# A nanobody against a deazaflavin-dependent oxidoreductase

The starting design was a 125-residue nanobody directed at a nitroreductase family deazaflavin-dependent oxidoreductase from Actinomycetes. All structures and outcomes described here were predicted by computation, and none was measured.

Target sequence: MATPPPRARVDGYPSRRKRSTSRRTVLVVTHSRTSGDDFVVVASKGGADQDPDWFKNLQADPGAGVQVGTRRFTARARVASSTEREALWPQMARIFPLYDEYAQKTDRVIPIVLLTPQD

Starting nanobody: QVQLVETGGGLVQAGGSLRLSCAASGRTSGIPIMAWFRQAPGTEREFVALITWGGFTFYADSVKGRFVISRDNDKNMAYLQMNSLKSEDTAIYYCGATRDQAVLIDNLEDDIMYWGQGTQVTVSS

Predicted structure:
Amino acid sequence: MATPPPRARVDGYPSRRKRSTSRRTVLVVTHSRTSGDDFVVVASKGGADQDPDWFKNLQADPGAGVQVGTRRFTARARVASSTEREALWPQMARIFPLYDEYAQKTDRVIPIVLLTPQD
Amino acid sequence: QVQLVETGGGLVQAGGSLRLSCAASGRTSGIPIMAWFRQAPGTEREFVALITWGGFTFYADSVKGRFVISRDNDKNMAYLQMNSLKSEDTAIYYCGATRDQAVLIDNLEDDIMYWGQGTQVTVSS
Repeated sequence: MATPPPRARVDGYPSRRKRSTSRRTVLVVTHSRTSGDDFVVVASKGGADQDPDWFKNLQADPGAGVQVGTRRFTARARVASSTEREALWPQMARIFPLYDEYAQKTDRVIPIVLLTPQD
Repeated sequence: QVQLVETGGGLVQAGGSLRLSCAASGRTSGIPIMAWFRQAPGTEREFVALITWGGFTFYADSVKGRFVISRDNDKNMAYLQMNSLKSEDTAIYYCGATRDQAVLIDNLEDDIMYWGQGTQVTVSS
């Protein structure tokens, strides 16, 4: 009978010091919309009560490589303001209606992240 | 509310091929990302490959060019075709899925919402 997958890091210290590019991590985005030059991403995690770890990591270190479809580019992440979120949420829910269901499943205010390409 | 079941593991000689399957059941509407991970004894689980609902893929460098991930959205299946197998590919392979619309590769494991129980792949020389 298979045991549950381990969730703990072995030594807790991954090494990333030999990167030769400006990209630190790669964010793979399945659905996005542009707003001006920015790509818009919803940190929904299916309506979970906690923010996804990718969101927390981008708040701490906002630079990332990004893949949207076949495109790859470097971007800088920021959290949409409440005014921006109010405007963007209906646009994102039009392309993916489950966002409204996810918002109803949790008291968390699901964030919207703006990715600005850094070419 | 999603159950994932992997099949297709087994013993194979180096240079051989295997195809793993992952069946999703339950509330499977529009799962945006399905992924494969693997773990050898005494090591951290590592990312292998992911595929989006739209069919776009991302691979770990160690398997690129040898492994092909695919999915059948109508059947709620993901597949991992593993070619040119090496002894270092020996591991338990896990299917994972998330309802998130985005993932960071370096932290994907922590954002996986649903896990299978794993299937053993053993590559002998």

Residues are numbered sequentially along each chain, without an antibody numbering scheme. The binder's CDR3 ran alongside a target strand and the adjoining loop, with Q101, V103 and I105 pairing backbone to backbone with target T30, V28 and V26, respectively. Binder D100 and D111 engaged target K45 and W54, CDR2 reached target G69, and binder R27 formed a salt bridge with the target's E101. Each trial mutated the best design so far, called the template.

## Trial 1: Q101→E

Binder Q101 hydrogen-bonded to target T30 and rested against F96 and Y99. Upon Q101→E, the complex was predicted to form far more readily, and the mutant became the template. In a shifted pose, the glutamate hydrogen-bonded to the target's S44 side chain and the backbone of S44 and K45, while binder P32, I33 and T52 moved from target T30 to V29. Backbone amides and a serine hydroxyl are good partners for a carboxylate, which probably explained the gain.

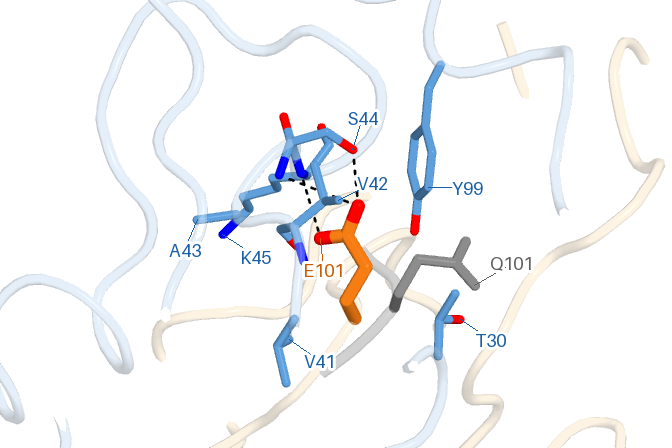
Q101→E beside target T30, S44, K45 and Y99, with the old side chain gray, the new one orange and target residues blue. These views use one predicted model apiece and draw its polar contacts as dashes; the discussion ignores those that don't recur across predictions.

## Trial 2: V103→L

Binder V103 now lay against target L27 and paired with its backbone. Here V103→L greatly lowered predicted binding. Leucine kept the pairing but lost the packing, and the pose moved, suggesting that the longer side chain fitted poorly.

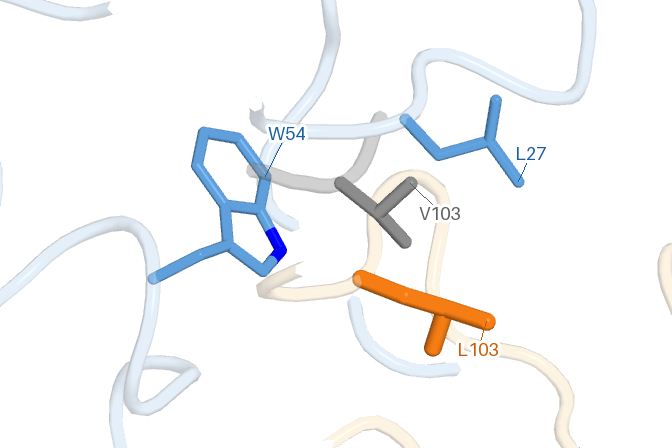
V103→L beside target L27 and W54.

## Trial 3: E101→F

Binder E101 held the target's S44–K45 loop through hydrogen bonds. E101→F strongly weakened modelled binding. The pose shifted and the ring settled against target H31, F96 and Y99, where aromatic packing apparently could not repay the lost polar bonds.

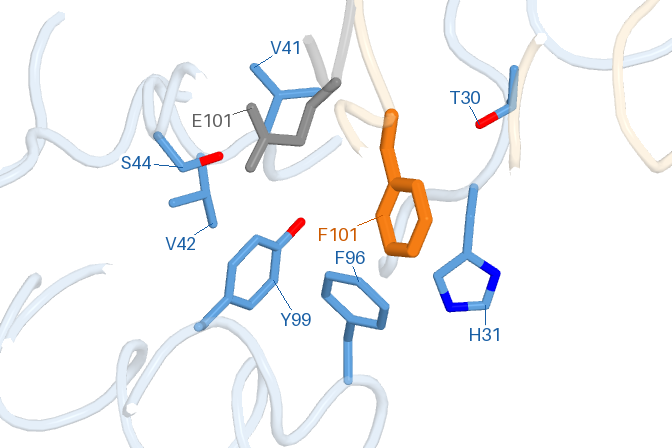
E101→F with target H31, S44, F96 and Y99.

## Trial 4: E101→H

Binder E101 also nestled against target V42 and A43. With E101→H, affinity was expected to decrease. In an altered pose, histidine hydrogen-bonded to target T30 and touched H31, F96 and Y99. A largely neutral ring was probably a poor substitute for the carboxylate at target S44 and K45.

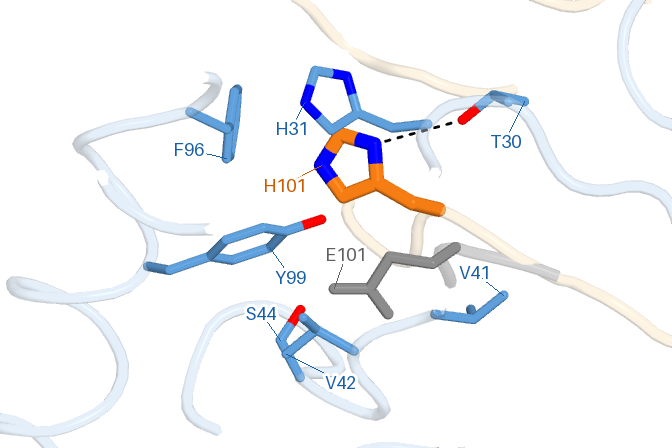
E101→H with target T30, H31, F96 and Y99.

## Trial 5: E101→N

The side chain of binder E101 reached as far as the backbone of target K45. Upon E101→N, the complex was predicted to form much less readily. Asparagine bonded instead to target Y99 and the V42 backbone, and the displaced binder lost the salt bridges made by its R27 and D100. Both shorter reach and missing charge may have mattered.

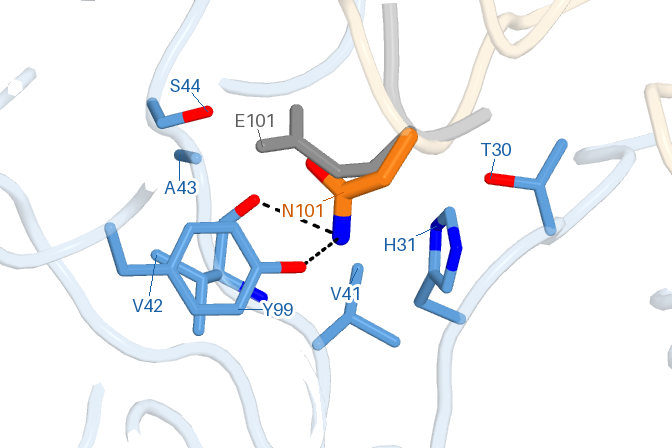
E101→N with target V42, S44 and Y99.

## Trial 6: D100→K

Binder D100, in CDR3, formed a salt bridge with target K45 and a hydrogen bond with W54. Here D100→K sharply lowered computed binding. The mutant could not be placed reliably, so its contacts were unknown, although repulsion from target K45 was a plausible cause.

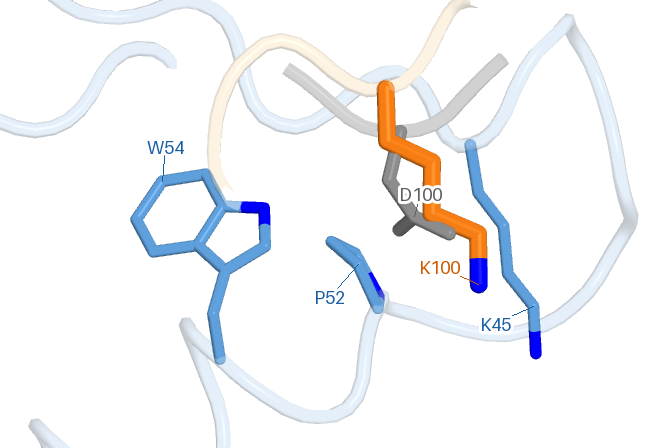
D100→K with target K45, P52 and W54.

## Trial 7: R99→T

Binder R99, also in CDR3, leaned on target G46. R99→T greatly weakened predicted binding. Threonine only grazed target G46 and Y102, the pose changed, and binder D100 and M113 lost contacts with target K45. The long arginine may have braced CDR3 against this loop.

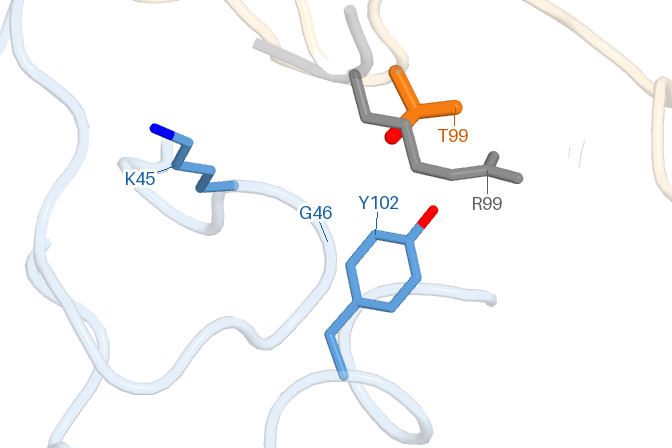
R99→T near target K45, G46 and Y102.

## Trial 8: F56→V

In CDR2, binder F56 covered target G69 and T70. With F56→V, affinity was expected to increase, and the mutation joined Q101→E in the template. Valine touched only target G69. Elsewhere, binder E101 gained a hydrogen bond to target Y99, and binder D110 and D111 gained contacts with target D53. The smaller side chain perhaps let CDR3 seat more closely.

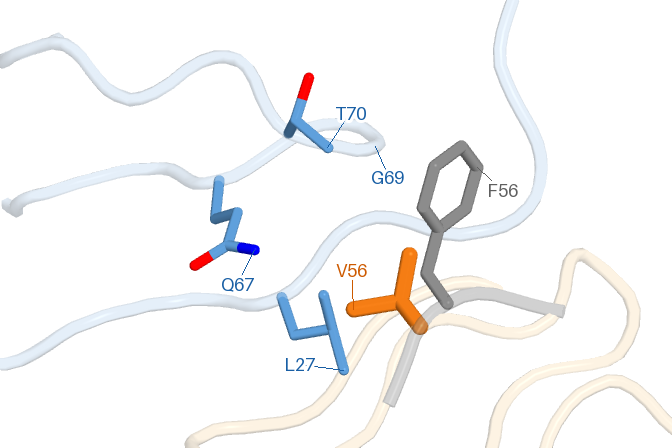
F56→V near target Q67, G69 and T70.

## Trial 9: E101→H

In the new template, binder E101 hydrogen-bonded to target Y99 as well as S44 and K45. Upon E101→H, the modelled complex formed less readily, as before. Histidine bonded to target T30 and Y99, but the links to S44 and K45 disappeared, as did binder D100's salt bridge. This again pointed to the loop's preference for a carboxylate.

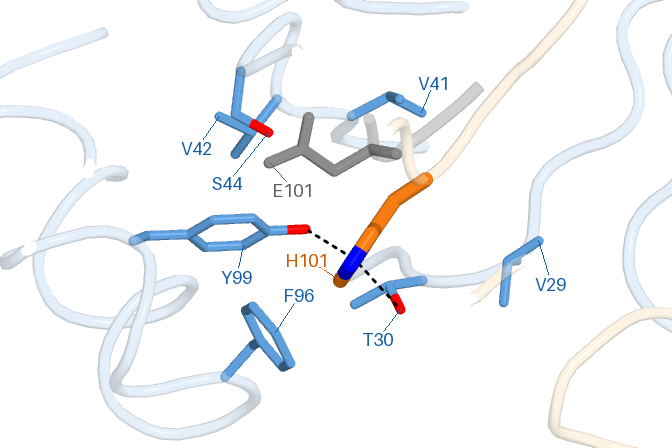
E101→H with target T30, S44, F96 and Y99.

## Trial 10: S29→T

Binder S29, in CDR1, had no lasting contact with the target. Here S29→T kept predicted binding about steady, and the template retained serine. Threonine reached target L98, a contact that seemingly added little.

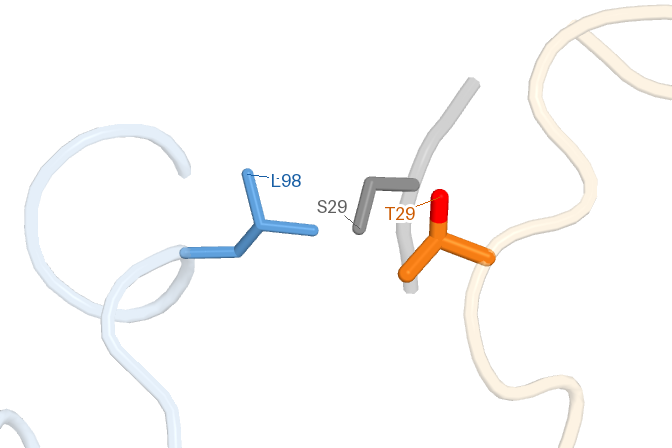
S29→T near target L98.

## Trial 11: A102→V

Binder A102, in CDR3, sat against target V28 and W54. A102→V severely weakened computed binding. Valine met target L27, V29, V41 and W54 in a shifted pose, without alanine's backbone hydrogen bond to W54. The original site probably had room for little more than a methyl group.

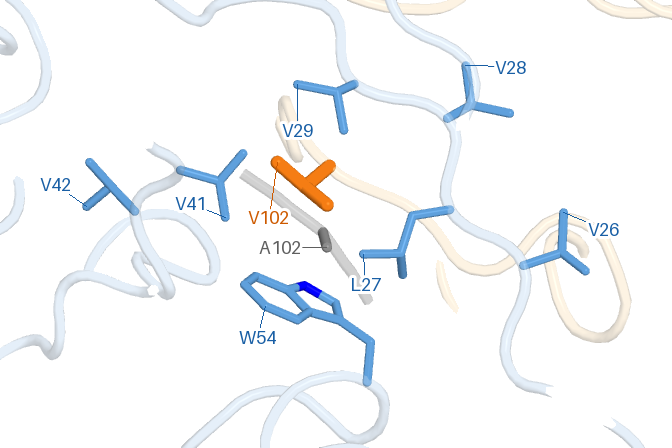
A102→V among target L27, V28, V29, V41 and W54.

## Trial 12: V103→F

Binder V103 contacted target L27 through both packing and backbone pairing. With V103→F, affinity was expected to fall steeply. Phenylalanine paired with target V28 instead and lay against V28 and T30, so the strand alignment had slipped by one residue. As with leucine, excess bulk was the likely cause.

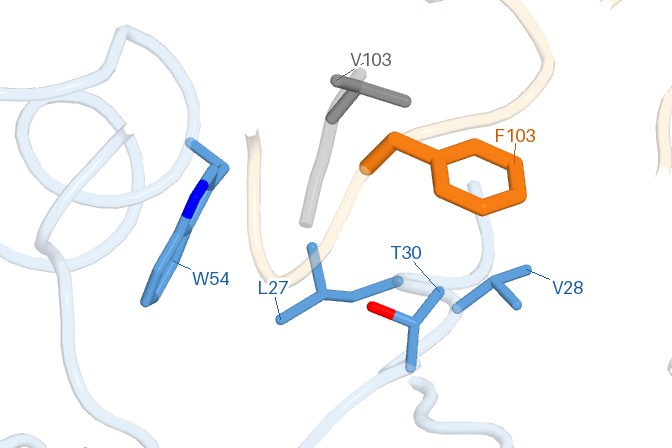
V103→F beside target L27, V28 and T30.

## Trial 13: E101→Q

E101→Q restored the original residue where the binder's glutamate bonded to target S44, K45 and Y99. Upon this reversal, the complex was predicted to form far less readily. Glutamine left the S44–K45 loop to rest on target H31, F96 and Y99, and binder P32, I33 and T52 returned to target T30. Because the two side chains are nearly the same size, the result implicated the carboxylate itself.

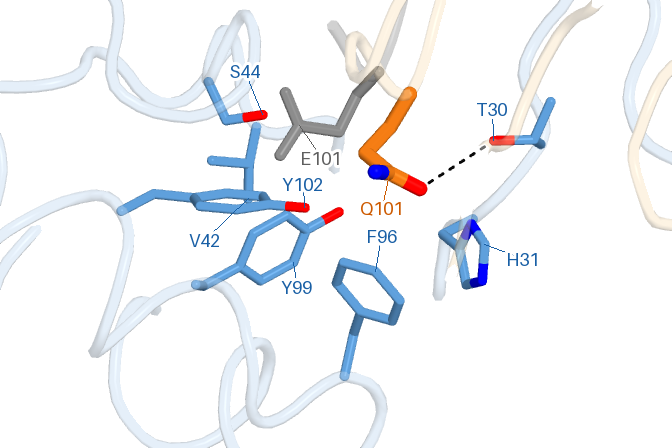
E101→Q with target H31, S44, F96 and Y99.

## Trial 14: V56→A

Binder V56 rested on target G69. Here V56→A lowered modelled binding. Alanine scarcely reached that glycine, and binder D110 and D111 lost contacts with target D53. A single methyl was probably too small to support this edge of the interface.

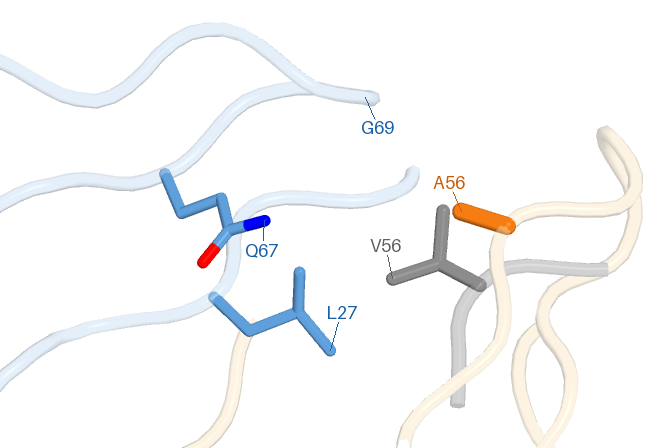
V56→A near target L27, Q67 and G69.

## Trial 15: L50→Y

Binder L50, in CDR2, made a hydrophobic contact with target L27. L50→Y greatly weakened predicted binding. Tyrosine found no stable partner, and binder V103 and I105 slid back to their starting partners, target V28 and V26. The larger, more polar ring presumably did not fit the template's alignment.

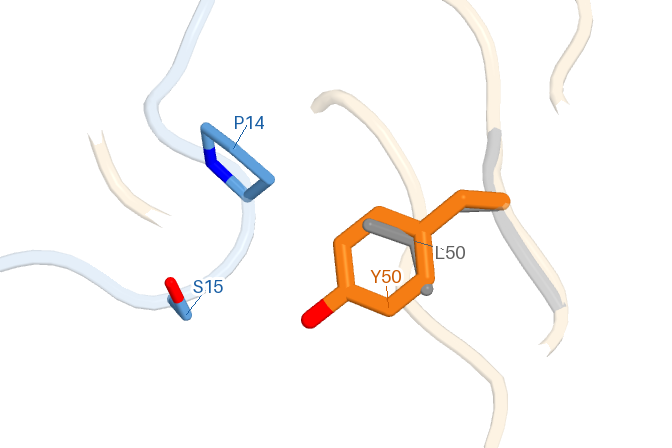
L50→Y, with the old binder superimposed on the new pose and target P14 and S15 drawn.

## Trial 16: V56→E

Binder V56 offered target G69 a nonpolar surface. With V56→E, affinity was expected to decrease. Glutamate still touched the glycine, but binder D110 and D111 no longer packed against target D53. A charge with no evident partner may have been costly here.

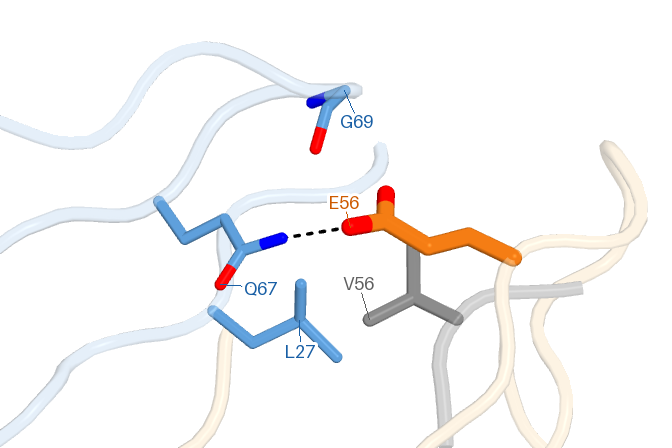
V56→E near target L27, Q67 and G69.

## Trial 17: V56→H

V56→H put a polar ring where the binder's valine met target G69. Upon this mutation, the modelled complex formed less readily. Histidine kept that contact, while binder D111 lost its salt bridge to target K45 and its hydrogen bond to the D53 backbone. The local contacts did not explain the decline.

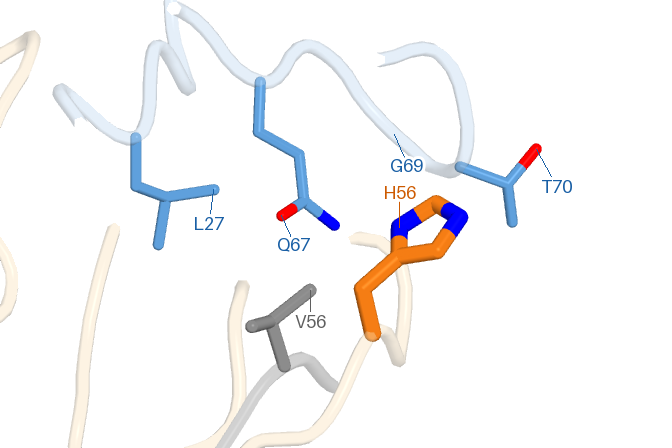
V56→H near target Q67, G69 and T70.

## The final design: Q101→E/F56→V

The best design carried Q101→E/F56→V. It was predicted to bind far better than the starting nanobody, and its interface was modelled with confidence.

Final sequence: QVQLVETGGGLVQAGGSLRLSCAASGRTSGIPIMAWFRQAPGTEREFVALITWGGVTFYADSVKGRFVISRDNDKNMAYLQMNSLKSEDTAIYYCGATRDEAVLIDNLEDDIMYWGQGTQVTVSS

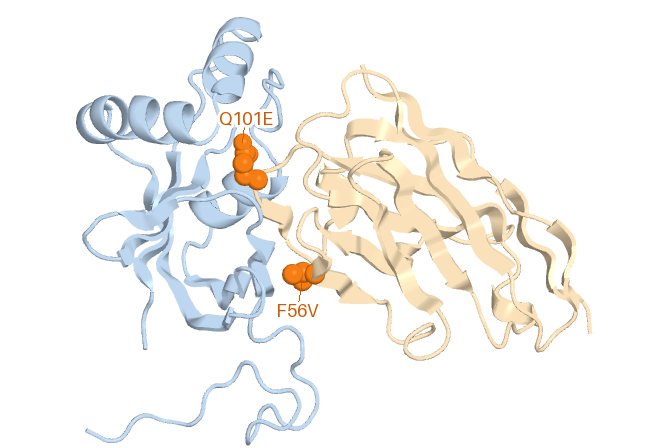
The final complex, with the target pale blue, the binder pale orange and the Q101→E/F56→V side chains as orange spheres.

## What this target wants from a binder

The predictions favored an interface carried by CDR3. Its clearest requirement was glutamate at binder position 101, accepting hydrogen bonds from the target's S44–K45 loop and Y99. Binder R99, D100 and D111 supported it through contacts around target K45, G46 and W54. Along the strand, the favored arrangement had a small alanine at binder position 102, with binder V103 and I105 paired to target L27 and T25. In CDR2, leucine at 50 and valine at 56 supplied aliphatic packing against target L27 and G69.

The predictions argued against amides or rings at binder position 101, lysine at 100, a short threonine at 99, and added bulk at 50, 102 or 103, which displaced the pose. At 56, the smaller, aromatic and charged alternatives all fell short of valine.